# Substitutions in a nanobody against ribosomal protein uS8

The target was uS8, an RNA-binding protein of the small ribosomal subunit. The modelled binding site combined a helix, a loop running into a strand, a second loop bearing proline and phenylalanine, and the C-terminus.

Target sequence: MLNDPLADALSIIKNAEIRGIHKCIIRPSSKLIGGVLTLLKEKGYLGNFEFVEDGKAGIYQVELLGSINNCGVIKPRYPIKLKEMDKWEARYLPARDFGLLILTTTDGIIAHDEARKKGIGGKLLAYVY

Starting nanobody: EVQLVESGGGLVKPGGSLRLSCAASGFTLRSYLMAWFRQAPGKEREFVSKINRRGITQYADSVKGRFTISRDNAKNSLYLQMNSLRAEDTAVYYCARFGFGGSPGDIIWGQGTLVTVSS

The predicted pose of the binder on its target:
């Protein structure tokens, strides 16, 4: 069984959003998790977040907006081609142009809409809506 | 029984305004993420606007600055004020309620109200 800090982070966020909590702590920090949080902030799903030293890998303090209805990791991290993007969007998201598929790509961690604009595929990481 | 009933659609000239209403019954509207979607003839249903439990709103780029989502908790109703209407806004507009942690099949949809923007 793989340890999956991203899955843990999204579970903490989802549960906090369900309960209406305004802030949560994500431990440990990582480049992957930081990239996902940055994207979610840019897309209006999360407020500000802050890296905080804890003598280890660090943590994120994350402001919650109440804007996430559901989120989770996608396993396995399917490699997907641009042509397949519509299929994956329909599988995980409730409607066109609503929510995010989050991918890791050669251009970093981006949403499916930006991957379409760039004409690139990647590996599926997560969904948020 | 949980229901959403939209009203306020009609025919309007380009540049005009309409206000759509969505009456909710069987649940407390402010406790859920609520949204408007629309479906033009021959197209897929697309996102228009949403409002979360805390009143934070988000809009599709195509309607930002022209449409305003709001709610009246006392009347248990959701609204969409549509200004500066364009022909491309012609669609059936749907009110939707999202369940927390639920799948796409858990979304409650209204029956829709037709908005036609024509000269």
């Amino acid at each position: 069984m793989l340890n999956d800090p991203l899955a843990d982070a999204l579970s903490i966020i989802k549960n906090a959003e369900i309960r209406g909590i305004h802030k949560c702590i994500i431990r440990p920090s990582s480049k992957l998790i930081g990239g996902v949080l940055t994207l979610l902030k840019e897309k209006g799903y999360l407020g500000n977040f802050e890296f905080v030293e804890d003598g280890k890998a660090g943590i994120y303090q994350v402001e919650l907006l109440g804007s996430i209805n559901n989120c989770g990791v996608i396993k396995p991290r399917y490699p997907i081609k641009l042509k397949e993007m519509d299929k994956w969007e329909a599988r995980y998201l409730p409607a066109r142009d609503f929510g995010l598929l989050i991918l890791t790509t050669t251009d970093g961690i981006i949403a499916h809409d930006e991957a379409r604009k760039k004409g690139i595929g990647g590996k599926l990481l997560a969904y948020v809506y | 029984e949980v229901q959403l009933v939209e009203s306020g659609g009609g025919l309007v000239k380009p540049g005009g305004s309409l206000r759509l209403s969505c009456a909710a019954s069987g649940f407390t509207l402010r406790s859920y993420l609520m949204a408007w979607f629309r479906q033009a003839p021959g197209k897929e249903r697309e996102f228009v606007s949403k409002i979360n439990r805390r009143g934070i709103t988000q809009y599709a780029d195509s309607v930002k600055g022209r449409f305003t989502i709001s709610r009246d908790n006392a009347k248990n109703s959701l609204y969409l004020q549509m200004n500066s209407l364009r022909a491309e806004d012609t669609a059936v507009y749907y009110c939707a309620r999202f369940g927390f942690g639920g799948s796409p099949g858990d979304i409650i949809w209204g029956q829709g109200t037709l908005v036609t923007v024509s000269s």

All structures and binding outcomes here were computed, with no measurements behind them. Numbering is sequential along each chain and follows no antibody scheme. Each mutant was built on the running best and compared with it.

## L33Q and G99D

The binder's Leu33, in CDR1, rested against target Asn69, which Gly99 in CDR3 only grazed. For the L33Q/G99D variant, the predicted strength of binding grew.

Gln33 still lay against Asn69, and Asp99 hardly reached it, so the contacts did not explain the gain. An amide may suit this polar neighbour better than leucine does, but neither substitution was tested alone. Both were carried forward.

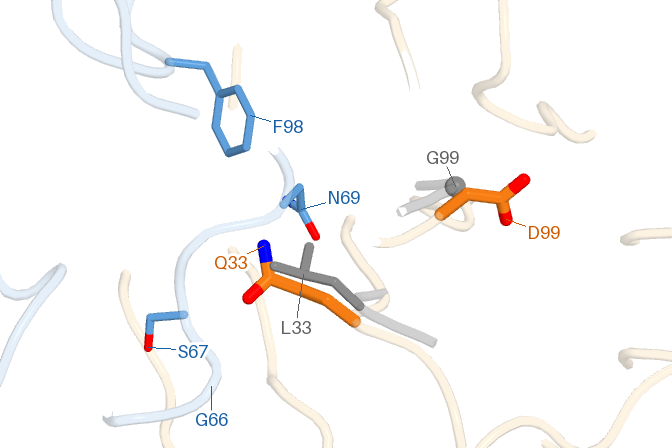
L33Q and G99D, with old side chains in gray, new ones in orange, and target Gly66, Ser67, Asn69 and Phe98 in blue. Each close-up shows one of several predicted models, with close polar atoms joined by dashes; only those that persist from model to model count as bonds in the text.

## D99G and F100Y

In CDR3, Asp99, which skimmed target Asn69, went back to glycine, while Phe100, lying against target Ile18 and Ile68, became tyrosine. As a result of D99G and F100Y, computed affinity increased.

Tyr100 kept both isoleucine contacts, reached target Gly66 and hydrogen-bonded to its backbone. Binder Lys50 and Asn52 also gained hydrogen bonds to the backbone of target Ser67 and Gly66, respectively. The hydroxyl plausibly anchored the ring, although losing the aspartate may have helped too. The running best now carried L33Q and F100Y.

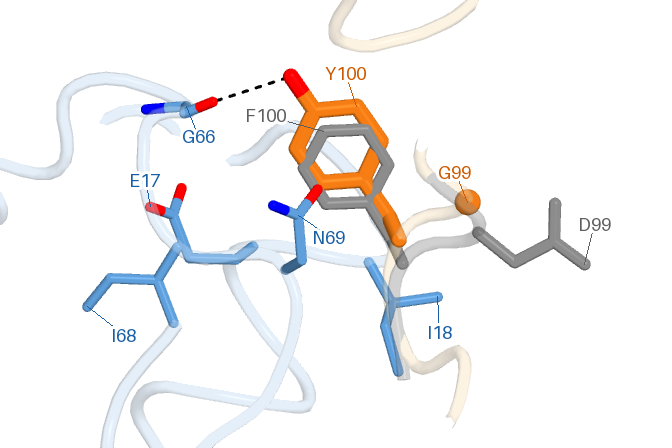
F100Y and D99G beside target Glu17, Ile18, Gly66, Ile68 and Asn69.

## T57I and Q58K

In CDR2, Thr57 had no lasting contact with the target, and Gln58 hydrogen-bonded to the backbone of target Lys43. The binder with T57I and Q58K was predicted to bind about as avidly as the running best.

Ile57 stayed off the target, and Lys58 made the same backbone bond. Glutamine and lysine can both donate to a carbonyl, which probably made them interchangeable here. Neither substitution was kept.

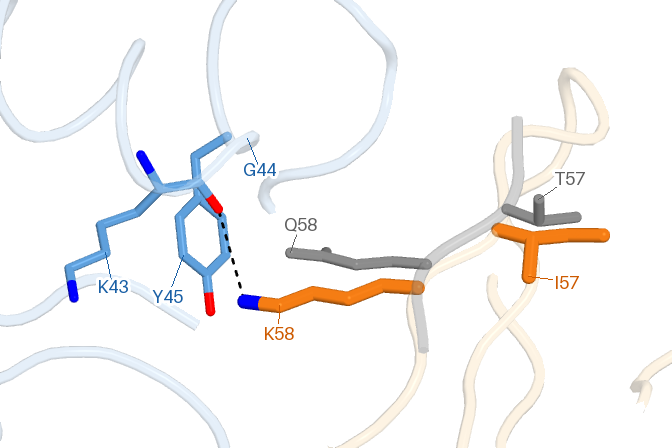
Q58K and T57I near target Lys43, Gly44 and Tyr45.

## Q58K and S103G

Binder Gln58, the partner of target Lys43, again became lysine, this time alongside a change at CDR3 Ser103, which brushed target Asn70 and Tyr129. For the Q58K/S103G variant, the modelled strength of binding persisted at about the same level.

Both new residues repeated the old contacts, though binder Pro104 no longer leaned on target Tyr129. The serine side chain apparently contributed little. The running best was unchanged.

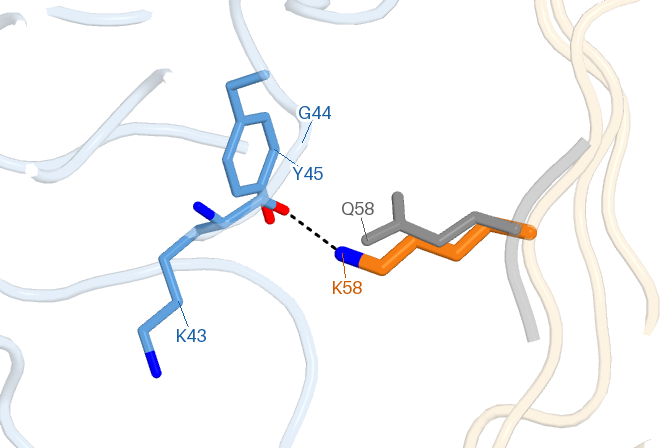
Q58K with target Lys43, Gly44 and Tyr45.

## Q33M and G101N

Both binder positions engaged target Asn69: Gln33 through packing and, in this running best, a hydrogen bond, and Gly101 through a hydrogen bond between backbones. As a result of Q33M and G101N, predicted affinity decreased sharply.

Met33 lay against target Ser67 and Asn69, but Asn101 had no stable contact, and binder Tyr100 traded its packing on Gly66 for Asn69. Glycine allows backbone angles that other residues disfavour, so replacing it may have distorted CDR3. The pair was dropped.

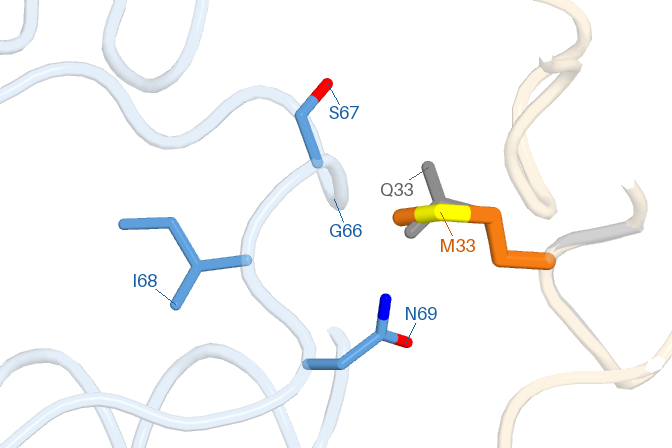
Q33M beside target Gly66, Ser67, Ile68 and Asn69.

## Y100L and G105D

Binder Tyr100 spanned target Ile18, Gly66 and Ile68, whereas Gly105, further along CDR3, touched nothing consistently. The binder with Y100L and G105D was expected to bind far less avidly than the running best.

Leu100 only grazed target Ile18 and Asn69, and a new bond from the binder's Gly101 backbone to target Lys14 did not compensate. Leucine was probably too short to fill the tyrosine's place, and it has no hydroxyl for Gly66. Asp105 may have added its own cost. Neither was retained.

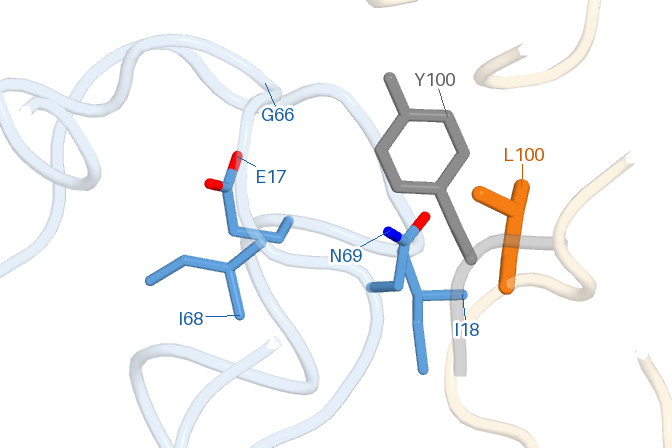
Y100L with target Glu17, Ile18, Gly66, Ile68 and Asn69.

## Y100F and G101T

These CDR3 neighbours both hydrogen-bonded to the target backbone, Tyr100 at Gly66 and Gly101 at Asn69. For the Y100F/G101T variant, the computed strength of binding shrank greatly.

Both bonds disappeared, leaving Phe100 in faint contact with target Ile18 and Thr101 with target Lys14. Binder Pro104 also came off target Pro94. Phenylalanine had packed well earlier, when glycine followed it, which suggested that the branched threonine displaced the loop. The mutant was set aside.

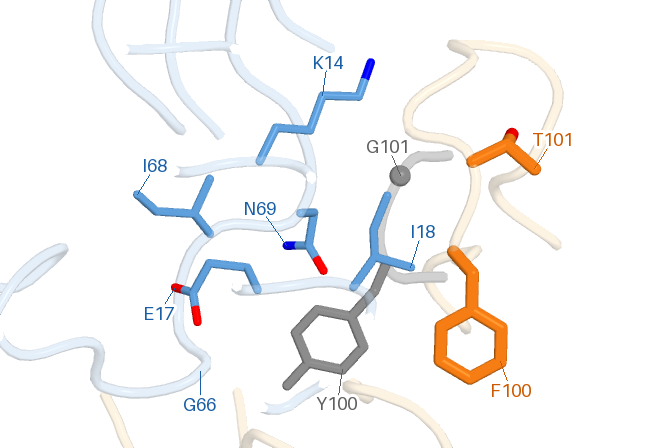
Y100F and G101T near target Lys14, Ile18, Gly66, Ile68 and Asn69.

## Y100H and G102Q

Binder Tyr100 sat on target Ile18, Gly66 and Ile68, and the backbone of Gly102 bonded to target Asn70 and Tyr129. As a result of Y100H and G102Q, modelled affinity decreased steeply.

His100 scarcely reached Ile18, and Gln102 lost hold of the target. Binder Asn52 lost its bond to Gly66, and Pro104 its packing on target Pro94. A smaller ring and a new side chain in a close-fitting turn could each have contributed. Both were discarded.

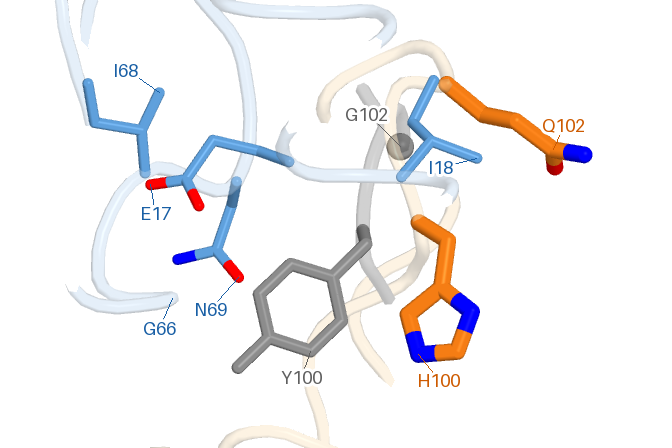
Y100H and G102Q with target Ile18, Gly66, Ile68 and Asn69.

## S103G and P104L

In CDR3, Ser103 lightly touched target Asn70 and Tyr129, while Pro104 rested on target Pro94 and Tyr129. The binder with S103G and P104L was predicted to bind more avidly than the running best.

Leu104 nestled against target Tyr92, Leu93, Pro94 and Tyr129, and its backbone hydrogen-bonded to Tyr129. Elsewhere, binder Phe47 gained contact with target Asp97, and Lys50 lost its bond to target Ser67. Leucine offers a longer hydrophobic reach and the backbone NH that proline lacks. It was the likelier contributor, since Gly103 added no contacts and had made no clear difference alongside Q58K. Both substitutions were carried forward.

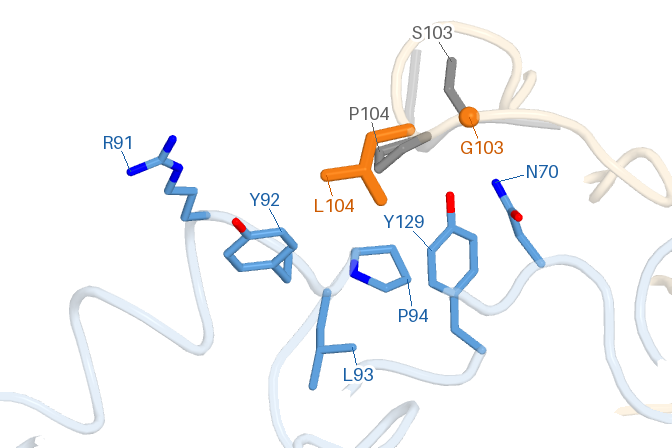
P104L and S103G beside target Asn70, Tyr92, Leu93, Pro94 and Tyr129.

## Q33M and Y100R

Binder Gln33 lay against target Asn69, and Tyr100 still bridged target Ile18, Gly66 and Ile68. For the Q33M/Y100R variant, the expected strength of binding shrank.

Met33 again contacted target Ser67 and Asn69, but Arg100 merely brushed Ile18 and Asn69. Neither it nor binder Asn52 bonded to Gly66. A flexible, charged side chain seemed a poor replacement for a ring on the isoleucines. The pair was not kept.

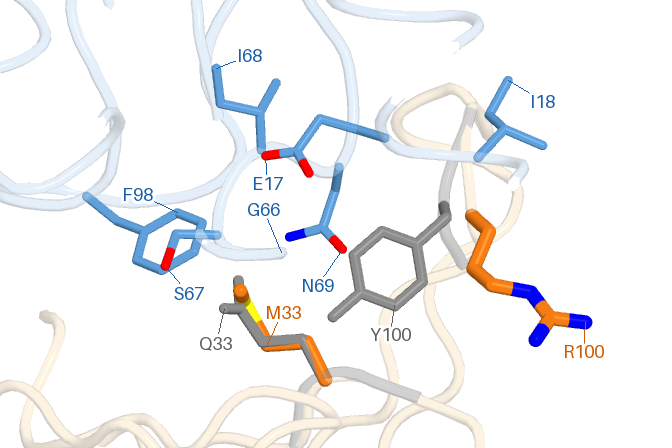
Y100R and Q33M with target Ile18, Gly66, Ser67, Ile68 and Asn69.

## R54L and I107P

Arg54 in CDR2 stretched across target His22 and Leu65 and bonded to the Leu64 backbone. Ile107 in CDR3 contacted target Pro94. As a result of R54L and I107P, computed affinity decreased by a wide margin.

Leu54 retained only Leu65, Pro107 hardly met Pro94, and the binder's Phe98 lost Pro94 as well. New contacts, including a salt bridge from binder Arg53 to target Glu17, did not make up for this. Leucine lacks arginine's reach and donor groups, and proline may have bent the base of CDR3. Both were dropped.

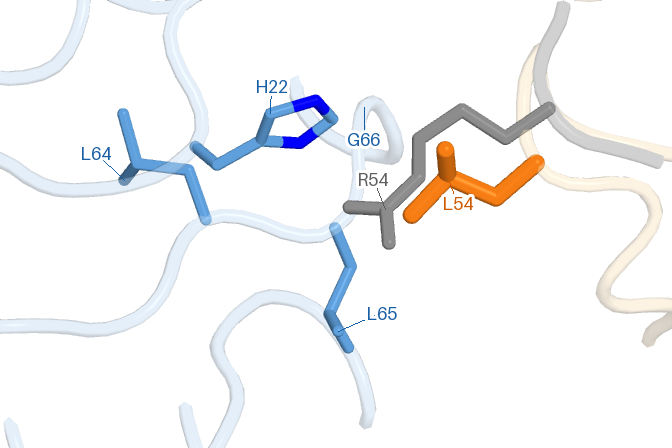
R54L near target His22, Leu64, Leu65 and Gly66.

## G103W and L104V

Binder Gly103 skimmed target Asn70 and Tyr129, and Leu104 covered target Tyr92, Leu93, Pro94 and Tyr129. The binder with G103W and L104V was expected to bind less avidly than the running best.

Trp103 found target Tyr127. Val104 kept Pro94 and Tyr129, including the hydrogen bond, but fell short of Tyr92 and Leu93. This suggested that side-chain reach mattered at 104, although the bulky tryptophan could also have hurt. The running best stood.

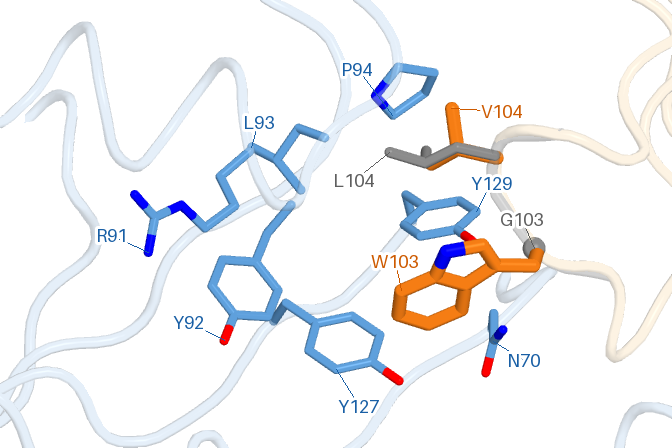
L104V and G103W with target Tyr92, Leu93, Pro94, Tyr127 and Tyr129.

## R30S and Y100H

Arg30 in CDR1 had no regular partner on the target, while binder Tyr100 contacted target Ile18, Gly66 and Ile68. For the R30S/Y100H variant, the predicted strength of binding shrank.

His100 packed against Ile18 alone, although binder Phe98 gained contact with target Tyr129. Histidine was probably too short to bond to Gly66. The decline was milder than with Y100H/G102Q, hinting that G102Q had carried its own penalty, though the backgrounds differed. Neither substitution was adopted.

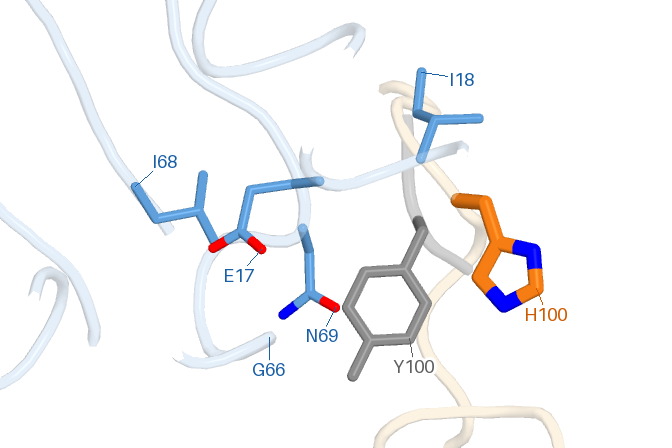
Y100H beside target Glu17, Ile18, Gly66, Ile68 and Asn69.

## R53N and F98S

Arg53 in CDR2 bonded to the backbone of target Glu17. The binder's Phe98, in CDR3, sat against the target's Asn69, Pro94 and Phe98. As a result of R53N and F98S, modelled affinity decreased severely.

Asn53 made no lasting contact, and Ser98 offered just a hydrogen bond to Asn69. Binder Gly102 and Leu104 both lost their bonds to target Tyr129. Removing the ring likely left a gap and loosened CDR3, though the arginine's share could not be separated. The mutant was discarded.

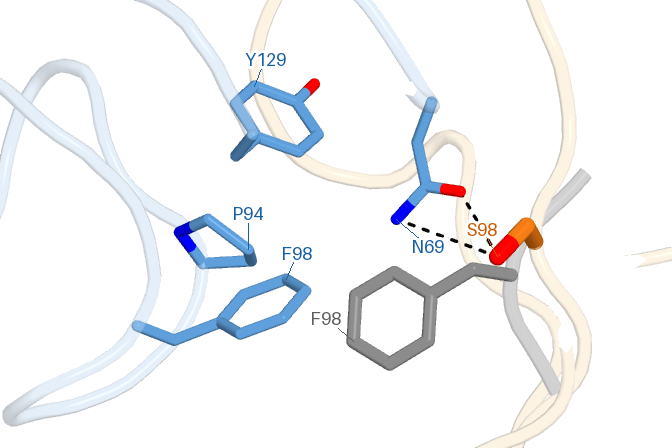
F98S with target Asn69, Pro94, Phe98 and Tyr129.

## G101F and G103R

Binder Gly101 paired with the backbone of target Asn69, and Gly103 lay loosely by target Asn70 and Tyr129. The binder with G101F and G103R was predicted to bind much less avidly than the running best.

Phe101 reached target Ile18 but gave up the backbone bond, and Arg103 found no stable partner. Losses extended to the binder's Phe47, Gln58 and Phe98, consistent with a shift in how the nanobody sat. As with asparagine and threonine, a side chain at 101 seemed incompatible with the Asn69 pairing. Neither substitution was kept.

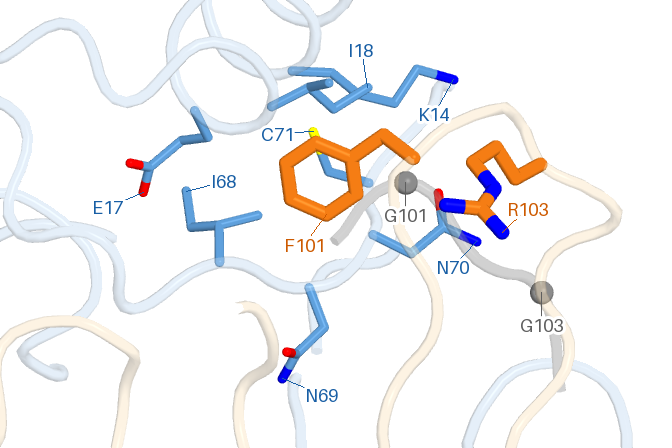
G101F and G103R near target Lys14, Ile18, Ile68, Asn69 and Asn70.

## The resulting design and the target's preferences

The best design overall was the S103G/P104L mutant, which also carried L33Q and F100Y. It was predicted to bind far more strongly than the starting nanobody, and its interface was modelled with confidence.

Final sequence: EVQLVESGGGLVKPGGSLRLSCAASGFTLRSYQMAWFRQAPGKEREFVSKINRRGITQYADSVKGRFTISRDNAKNSLYLQMNSLRAEDTAVYYCARFGYGGGLGDIIWGQGTLVTVSS

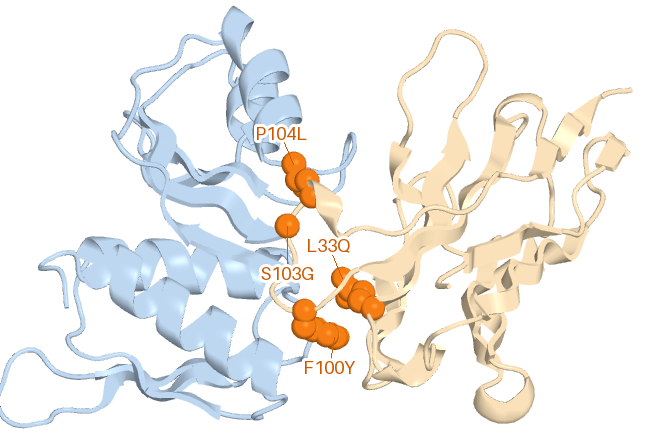
The whole final complex, with the target in pale blue, the binder in pale orange, and the side chains that differ from the start as orange spheres.

The predictions favoured a CDR3 that covered the target's hydrophobic patches while hydrogen-bonding beside them. That meant tyrosine at binder position 100, for target Ile18, Ile68 and the Gly66 backbone, and leucine at 104, for target Tyr92 through Pro94 and Tyr129. Between them, glycines at 101 and 102 let the backbone meet target Asn69, Asn70 and Tyr129. Binder Phe98 and Ile107 supplied further nonpolar packing on target Pro94.

Outside CDR3, the favoured design had glutamine at 33 against target Asn69, and Asn52, Arg53 and Arg54 bonding to the target backbone. Framework Phe37 and Phe47 lay on target Phe98, and Glu44 formed a salt bridge with target Arg96, though the framework was never varied. Binder position 57 tolerated isoleucine, and 58 tolerated lysine.

The predictions disfavoured mutants that added side chains at binder positions 101 or 102, replaced Tyr100, shortened Leu104, or gave up Arg53, Arg54, Phe98 or Ile107. Because substitutions came in pairs, the evidence was firmest for Tyr100 and Gly101, where different replacements repeatedly accompanied weaker predicted binding.